User: I am looking at an antibody Fv designed against a DUF1540 domain-containing protein from Clostridium.

Target: MTKLKCDACSCAYNNDYYCCIDSIQVGGREATHKSSTCCDSFAEKSGAMSNSNQRSNPEMVVGCEATNCVYNANHKCDASEICISGDHACKPRETECATFHCK

Starting design: VH: EVQLVESGGGVVQPGRSLRLSCAASEFTSGNYAMHWVRQAPGKGLEWVALIPPGVGVKYYADSVKGRFTISRDNSKNTLYLQMNSLRAEDTAVYYCARKRNEYYISYRYMDVWGQGTTVTVSS VL: EIVMTQSPAFMSATPGDKVNISCKASQDIYRSVNWYQQKPGEAAIFIIQEADLLRPGISPRFSGSGYGTDFTLTINNIESEDAAYYFCLQTDDNAFTFGGGTKVEIK

The two are predicted to dock like this:
């Protein structure tokens, strides 16, 4: 389980900088820099999403395709905390794993 | 493995409406992104619409924006495509598709496809 | 929308040939291209993920390459069962777009 902070406030699953789903996939096969990673679970927020009773989930399962990351253990993230960034993102590729660190 | 079965196709006149259904045989579609893809007779594939899990934004091809609405009813494990203001160019086989049974959420994969339902729009 | 230009539209091959199918995106889509195989009267089969990752259960005769705007599906040692339509799909944008397709026939 990994603690996740997320500044992609345009994501449908973001609630007050935490994620409301219980697992995400980090993309970035062969990434050597964080800018080549992404949150593949990102979905753009609808303007009509008021009244959602979504629970934020600070700890979750993080899948990861970025095998060059020091925290990647068999396609899962073993970091205790990660940050997903993507202020003003409209699609997955405009996000990144800010915690990525190349081996 | 999940099976997807489309229904609701038929012959309709231009300007009319039709609602397609896609039933999943197991595991609720609410945890998965669902897609509609169509193929006109003798033509290639055209992606039509996507509904992500939860309350995420629905996405549509430009050719159907404003006329088609993707939706689902998780209690019935069923995906829908409401097609309004139908045109002759909407004549196609319509497939529903989703990702394989996996824990991680991603909407970019269409591993499992139904057999399709045929919509014919002609006067 | 992102336009995917696929070529050739049609090709004929002999068993044992190496076949290349091209797909070009109208903008940089990184490696966000999936490839699908469709045999007549059937639903499509997902064969290549993210430009170059072979899907489980798909013959290793299939491979993919590319980055940015230019992508290629390669079929090595083509067999009669490979006769099908092949489609690229971009998934970089929120609205997905298929290429126009390539019909492959085997003589």
């Amino acid at each position: 389980m990994t603690k996740l902070k997320c500044d992609a406030c345009s994501c449908a699953y973001n609630n007050d900088y935490y994620c409301c789903i219980d697992s995400i996939q980090v993309g970035g096969r062969e990434a050597t820099h964080k800018s080549s990673t992404c949150c593949d679970s990102f979905a753009e927020k609808s303007g009509a999403m008021s009244n959602s009773n979504q629970r934020s989930n600070p700890e979750m399962v993080v899948g990861c395709e970025a095998t060059n990351c020091v925290y990647n253990a068999n396609h899962k993230c073993d970091a205790s905390e990660i940050c997903i960034s993507g202020d003003h993102a409209c699609k997955p590729r405009e996000t990144e794993c800010a915690t990525f660190h190349c081996k | 493995e999940v099976q997807l079965v489309e229904s609701g196709g038929g012959v309709v006149q231009p300007g009319r409406s039709l609602r397609l259904s896609c039933a999943a045989s197991e595991f609720t579609s609410g945890n998965y992104a669902m897609h509609w893809v169509r193929q006109a007779p003798g033509k290639g594939l055209e992606w039509v619409a996507l509904i992500p899990p939860g309350v995420g934004v629905k996405y549509y091809a430009d050719s159907v924006k404003g006329r088609f609405t993707i939706s689902r009813d998780n209690s019935k494990n069923t995906l829908y495509l409401q097609m309004n203001s139908l045109r002759a160019e909407d004549t196609a086989v319509y497939y529903c598709a989703r990702k394989r049974n996996e824990y991680y959420i991603s909407y970019r994969y269409m591993d499992v496809w139904g057999q399709g339902t045929t919509v014919t729009v002609s006067s | 929308e992102i336009v995917m230009t696929q070529s050739p539209a049609f090709m004929s091959a002999t068993p044992g040939d190496k076949v290349n199918i091209s797909c070009k995106a109208s903008q940089d889509i990184y490696r966000s291209v999936n490839w699908y195989q469709q045999k007549p009267g059937e639903a499509a089969i997902f064969i290549i993920q993210e430009a170059d990752l072979l899907r489980p259960g798909i013959s290793p005769r299939f491979s993919g390459s590319g980055y940015g705007t230019d992508f290629t599906l390669t079929i090595n040692n083509i067999e009669s069962e490979d006769a099908a339509y092949y489609f690229c799909l971009q998934t970089d944008d929120n609205a997905f777009t298929f290429g126009g397709g390539t019909k492959v026939e085997i003589k």

How does it sit?

Advisor: Every structure and outcome here is computed, and none is measured. Numbering is sequential along each chain.

The heavy-chain CDR3 lays Y103 and Y104 against the target strands carrying S23 and V61, while residues 105 to 108 make polar contacts with the target loop at D40 to F42. The heavy-chain CDR2 reaches target Y13, E44, K45 and Q54. Light-chain D92 pairs with target K91 and R93, and light-chain D52 with target R29.

User: The first candidate is heavy-chain N31R + Y104F. N31 has no stable contact, and Y104 lies against target Q25, V61 and G63. What happens?

Advisor: Computed binding goes up, and this becomes the parent, the design that further mutations build on. R31 forms a salt bridge with target D22, while F104 keeps the old contacts and adds target S23 and I24. Charge pairing and a more snugly seated ring may both help, but their effects are not separated.

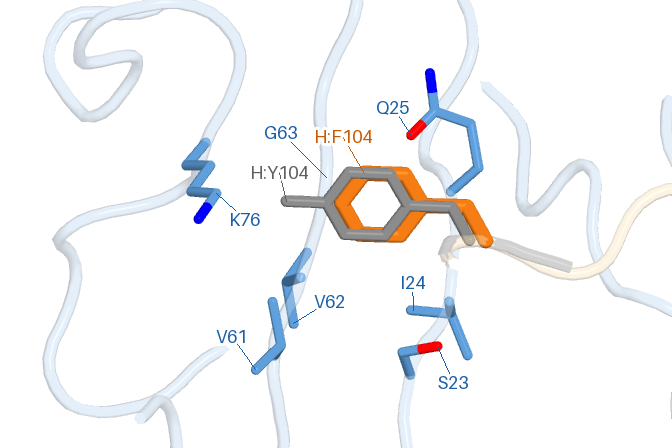
Heavy-chain Y104F near target S23 to Q25 and V61 to G63, with the old side chain gray, the new one orange and target residues blue. Here and below, any dashes link polar atoms that lie close in one sampled model; the text counts only contacts that most of the models share.

User: What about heavy-chain G54F? The glycine only grazes target Y13.

Advisor: It is expected to enhance affinity, so F54 joins the parent. The ring rests on target Y13 and I21, and heavy-chain V55 also settles against Y13. Phenylalanine probably covers a hydrophobic patch that glycine leaves open.

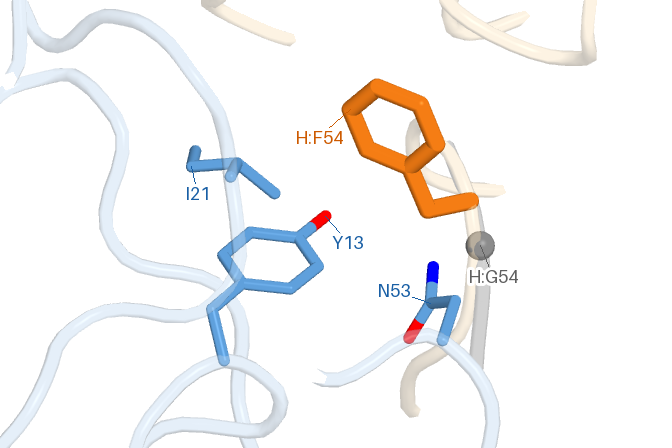
Heavy-chain G54F with target Y13, I21 and N53.

User: Next is heavy-chain Y103E + S106T. Y103 touches target V61 and hydrogen-bonds through its backbone to target S23, while S106 bonds to the backbone of target D40.

Advisor: Computed binding is about the same, and the parent stays. E103 keeps the backbone bond and exchanges the V61 contact for a salt bridge with target K76. T106 leans on D40, while heavy-chain Y109 loses its bond to D40 and heavy-chain Y107 leaves target A43. Gains and losses may cancel.

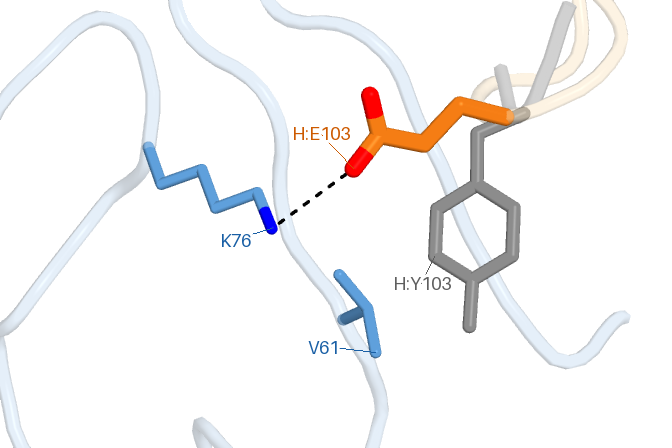
Heavy-chain Y103E with target V61 and K76.

User: Heavy-chain Y59 hydrogen-bonds to target E44. How does Y59I fare?

Advisor: It is predicted to bind worse and is dropped. Isoleucine makes no lasting contact, and the bond from heavy-chain Y109 to target D40 also goes, although light-chain E50 gains a salt bridge with target R29. A shorter side chain without a hydroxyl presumably cannot engage E44.

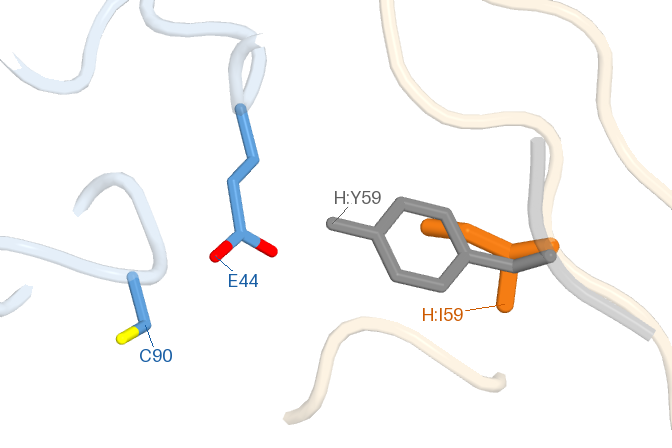
Heavy-chain Y59I with target E44 and C90.

User: And heavy-chain F54Y, where the ring covers target Y13 and I21?

Advisor: The modelled interface holds level, so F54 stays. Tyrosine covers the same residues, suggesting that the ring does the work and the hydroxyl adds little.

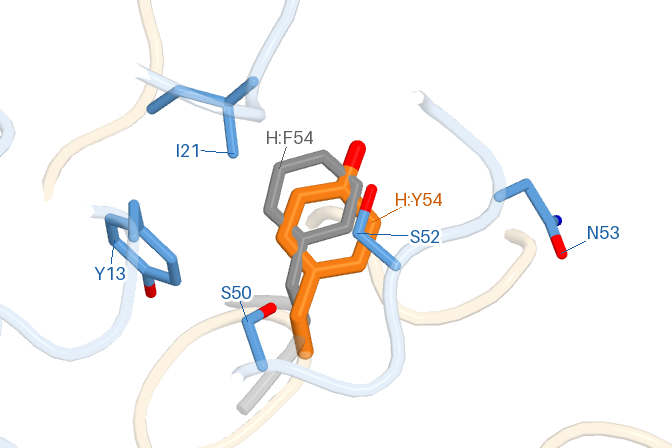
Heavy-chain F54Y with target Y13, I21, S50, S52 and N53.

User: Consider heavy-chain P53I + Y103L + S106Y. The P53 backbone bonds to target Y13, Y103 meets target S23 and V61, and S106 bonds to target D40.

Advisor: Computed binding goes down sharply, and the parent is kept. The antibody cannot be placed reliably, so its new contacts are unknown. Losing proline could loosen CDR2, or tyrosine could crowd position 106, but no single mutation can be blamed.

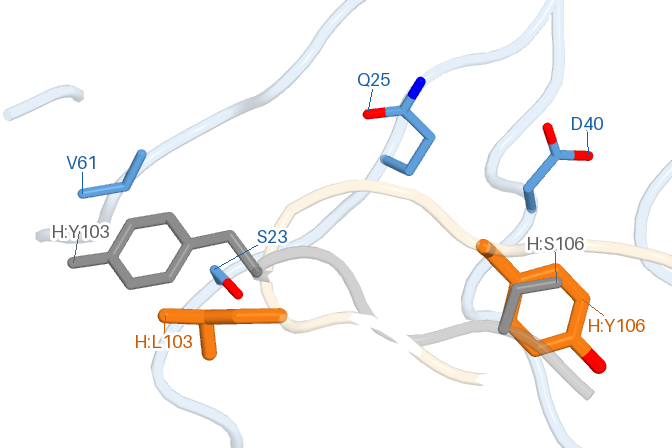
Heavy-chain S106Y and Y103L with target S23, Q25, D40 and V61.

User: What of heavy-chain Y103K + heavy-chain R108D + light-chain D92E? Y103 meets target S23 and V61, R108 pairs with target D40, and D92 with target K91 and R93.

Advisor: This candidate is far inferior by the score and is discarded. E92 preserves its salt bridges and K103 keeps the backbone bond, but D108 has no stable partner. Heavy-chain S106 and Y109 lose their bonds to D40, and light-chain Y30 its bond to R93; new contacts elsewhere do not compensate. Putting an acid near D40 is the likeliest cause, though it is not isolated.

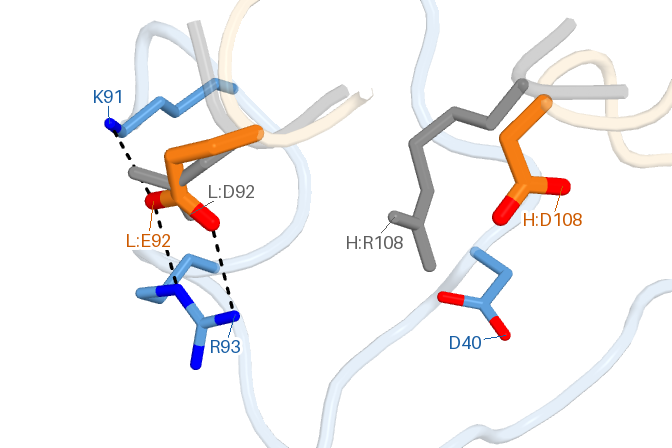
Light-chain D92E and heavy-chain R108D with target D40, K91 and R93.

User: Now heavy-chain Y103L + light-chain R31T. Y103 again meets target S23 and V61, while this R31 pairs with target E30 but sits near the like-charged target R29.

Advisor: The pair is expected to reduce affinity greatly, and neither is kept. No dependable binding geometry emerges, so contacts cannot explain the drop. Y103L has appeared only in poorly scoring candidates, but never alone.

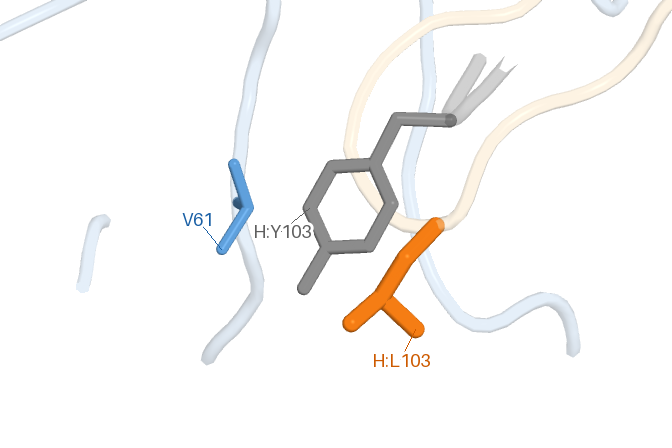
Heavy-chain Y103L with target V61.

User: How about heavy-chain S106T + light-chain S32Y? S106 bonds to the target D40 backbone, and S32 has no regular partner.

Advisor: The modelled interface deteriorates severely, so the parent stands. Y32 reaches target R93, and T106 touches D40 and bonds through its backbone to target Q25. Other contacts form too, but heavy-chain R31 loses its salt bridge to target D22, and heavy-chain P53 and F54 lose their contacts with target Y13 and I21, respectively. The antibody may shift, paying for local gains with distant losses.

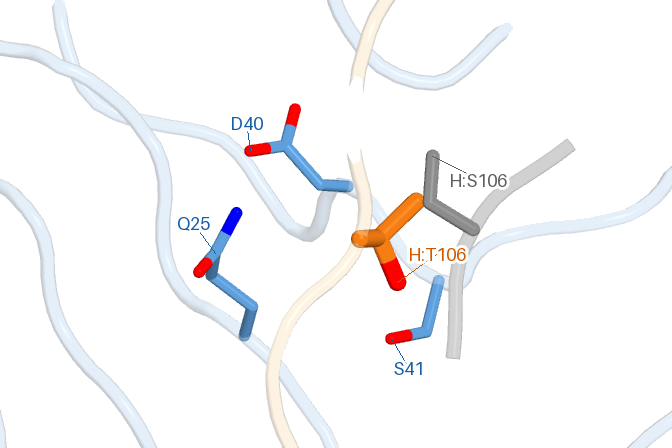
Heavy-chain S106T with target Q25, D40 and S41.

User: Take light-chain R31M + L53W. R31 lies by target E30 and R29, and L53 rests against R29.

Advisor: Predicted binding hardly moves, and neither is adopted. M31 touches E30, W53 spans target R29 and E65, and light-chain Y30 loses its bond to target R93. Methionine removes both an attraction and a repulsion, which may balance.

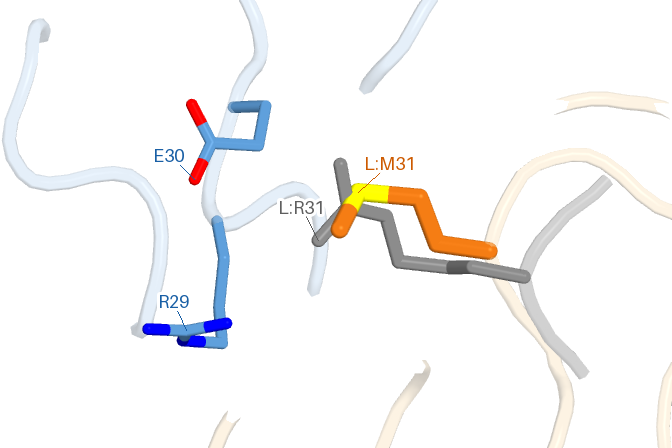
Light-chain R31M with target R29 and E30.

User: What does heavy-chain Y103E do alone, given the tyrosine's contacts with target S23 and V61?

Advisor: It ties with the parent by the score, so Y103 stays. Glutamate again keeps the S23 bond and pairs with target K76, apparently a fair trade for the V61 contact. The earlier tie with S106T included suggests that threonine is roughly neutral in that pairing.

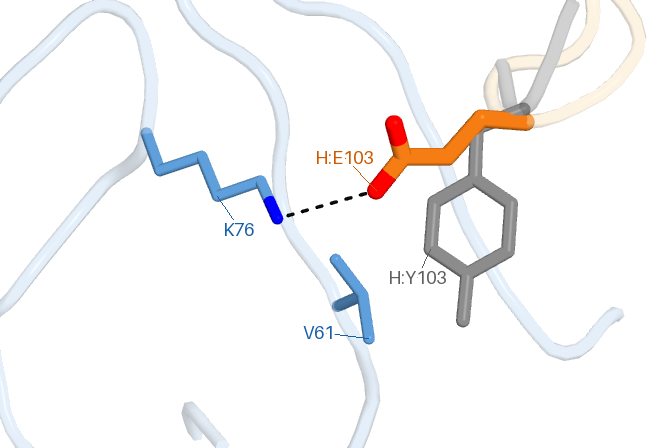
Heavy-chain Y103E beside target V61 and K76.

User: Light-chain Y30 lies along target R93 and hydrogen-bonds to it. What about Y30K?

Advisor: Computed binding goes down, and Y30 is retained. Lysine still touches R93 but replaces the hydrogen bond with a nearby positive charge, so repulsion is a likely cause. Heavy-chain S106 also loses its bond to target D40.

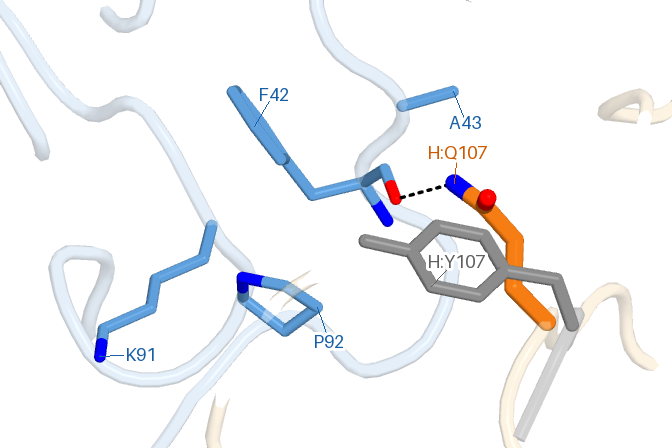
Heavy-chain Y107Q with target F42, A43, K91 and P92.

User: And heavy-chain R31E + Y107Q, which comes just before Y30K in the series and shares its parent? R31 pairs with target D22, and Y107 rests on target A43 and P92.

Advisor: It is predicted to bind much worse and is set aside. E31 finds no stable partner, Q107 only brushes target D40, F42 and A43, and heavy-chain S106 loses its D40 bond. An acid facing D22 and the missing aromatic ring could each contribute.

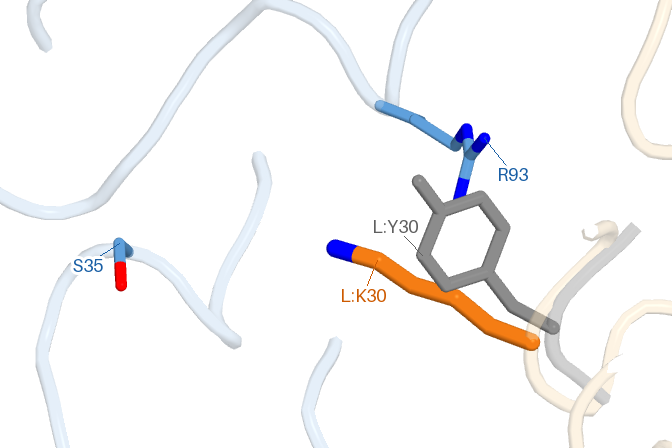
Light-chain Y30K with target S35 and R93.

User: What happens with heavy-chain Y59G, at the tyrosine that bonds to target E44?

Advisor: Computed binding falls steeply, and Y59 stays. The complex has no trustworthy predicted arrangement. Since glycine fares worse than isoleucine, side-chain bulk or backbone stiffness probably matters here alongside the hydrogen bond.

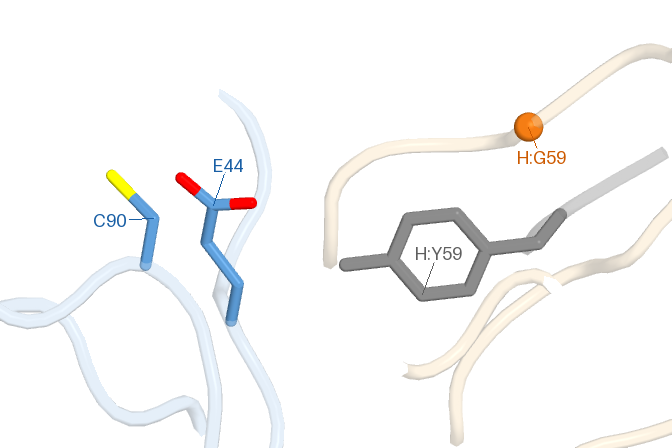
Heavy-chain Y59G with target E44 and C90.

User: Next is heavy-chain Y59H + Y107N + Y109V. Y59 bonds to target E44, Y107 touches target A43 and P92, and Y109 bonds to target D40.

Advisor: The modelled interface deteriorates, and the parent is unchanged. H59 scarcely reaches E44, V109 makes no lasting contact, and heavy-chain S106 loses its D40 bond. N107 does bond to the target F42 backbone, but that seems too little to replace the tyrosines.

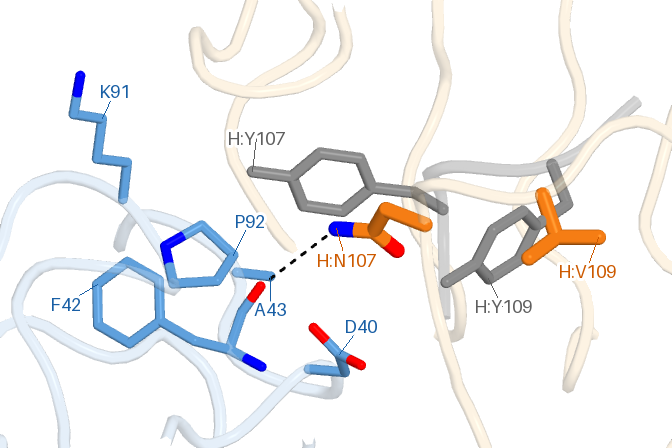
Heavy-chain Y107N and Y109V with target D40, F42, A43, K91 and P92.

User: And heavy-chain F104Y + S106N + Y107I? F104 sits on target I24, Q25, V61 and G63, S106 bonds to target D40, and Y107 touches target A43 and P92.

Advisor: These are expected to reduce affinity greatly, and none carries forward. The placement is too uncertain to read contacts from. Changing several close neighbours may distort CDR3; Y104 itself is compatible with the starting interface.

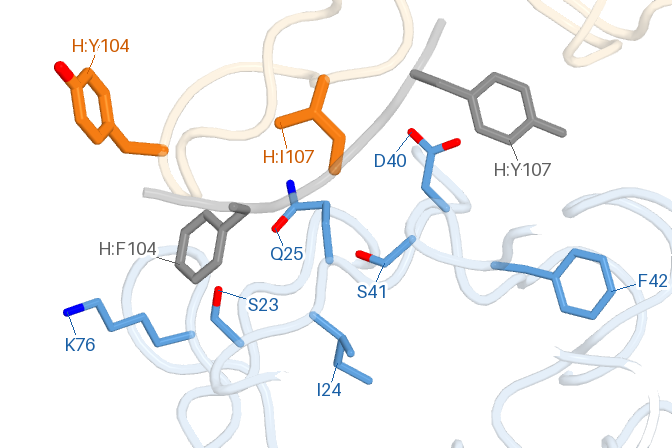
Heavy-chain F104Y and Y107I laid onto the parent's pose, with target S23 to Q25, D40 to F42 and K76.

User: Consider heavy-chain G56N + heavy-chain Y103E + light-chain S32Y. G56 skims target A12, E44 and M49, Y103 meets target S23 and V61, and S32 has no stable contact.

Advisor: The modelled interface improves, making this the new parent. N56 rests on target M49, E103 pairs with target K76, and Y32 lies against target R93. Heavy-chain Y107 gains contacts with target S41 and F42, although heavy-chain S106 and Y109 lose their bonds to target D40, and light-chain Y30 its bond to R93. Y103E is neutral alone and S32Y scores badly alongside S106T, so the gain may come from N56 or from the combination.

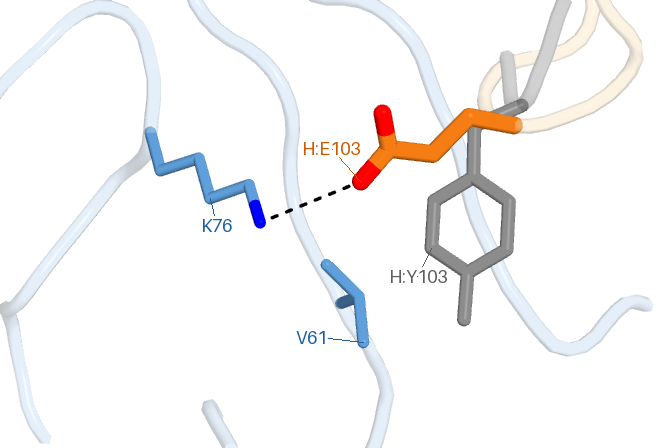
Heavy-chain Y103E near target V61 and K76.

User: What about heavy-chain Y32F + S106T? This Y32 has no regular target contact, and S106 now only brushes target D40.

Advisor: Computed binding is essentially unchanged, so the parent stays. F32 still has no stable partner, and T106 touches target Q25, apparently to little effect.

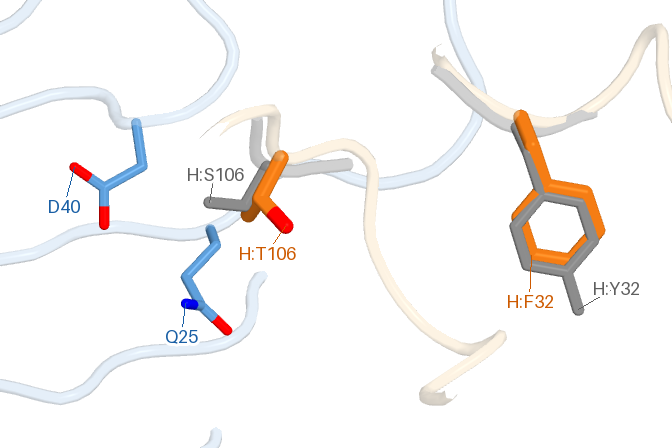
Heavy-chain S106T and Y32F with target Q25 and D40.

User: Which design comes out best overall?

Advisor: It carries heavy-chain N31R + G54F + G56N + Y103E + Y104F and light-chain S32Y. It is predicted to bind far better than the start, with a confidently modelled interface.

Final design: VH: EVQLVESGGGVVQPGRSLRLSCAASEFTSGRYAMHWVRQAPGKGLEWVALIPPFVNVKYYADSVKGRFTISRDNSKNTLYLQMNSLRAEDTAVYYCARKRNEEFISYRYMDVWGQGTTVTVSS VL: EIVMTQSPAFMSATPGDKVNISCKASQDIYRYVNWYQQKPGEAAIFIIQEADLLRPGISPRFSGSGYGTDFTLTINNIESEDAAYYFCLQTDDNAFTFGGGTKVEIK

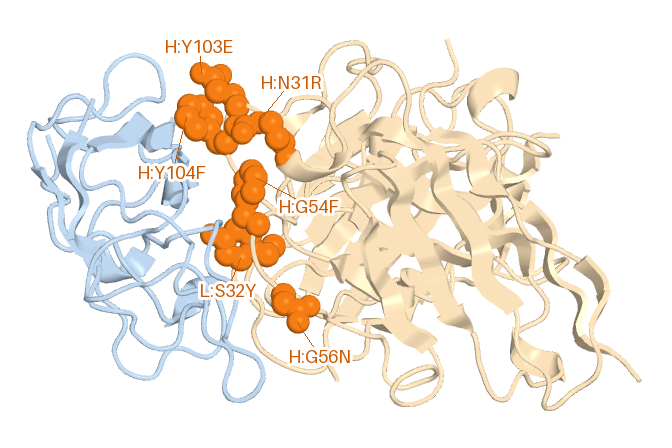
The whole final complex, with the target pale blue, the binder pale orange and side chains that differ from the start as orange spheres.

User: What does this target want from a binder?

Advisor: The predictions favor aromatic contacts surrounded by matched charges. The clearest evidence comes from single mutations: phenylalanine or tyrosine at heavy-chain 54 over target Y13 and I21, tyrosine at heavy-chain 59 by target E44, and tyrosine over lysine at light-chain 30 beside target R93.

Combined mutations and modelled contacts also support heavy-chain F104 on the target strands and heavy-chain Y107 by target F42. They favor arginines at heavy-chain 31 and 108 facing target D22 and D40, and an acid at light-chain 92 facing target K91 and R93. Heavy-chain 103 accepts tyrosine or glutamate, while heavy-chain N56 and light-chain Y32 are supported only together with E103.

The predictions argue against acids facing target D22 or D40, a positive charge beside target R93, and smaller replacements for heavy-chain Y59 or Y107. They favor a new contact only when the interface as a whole gains from it.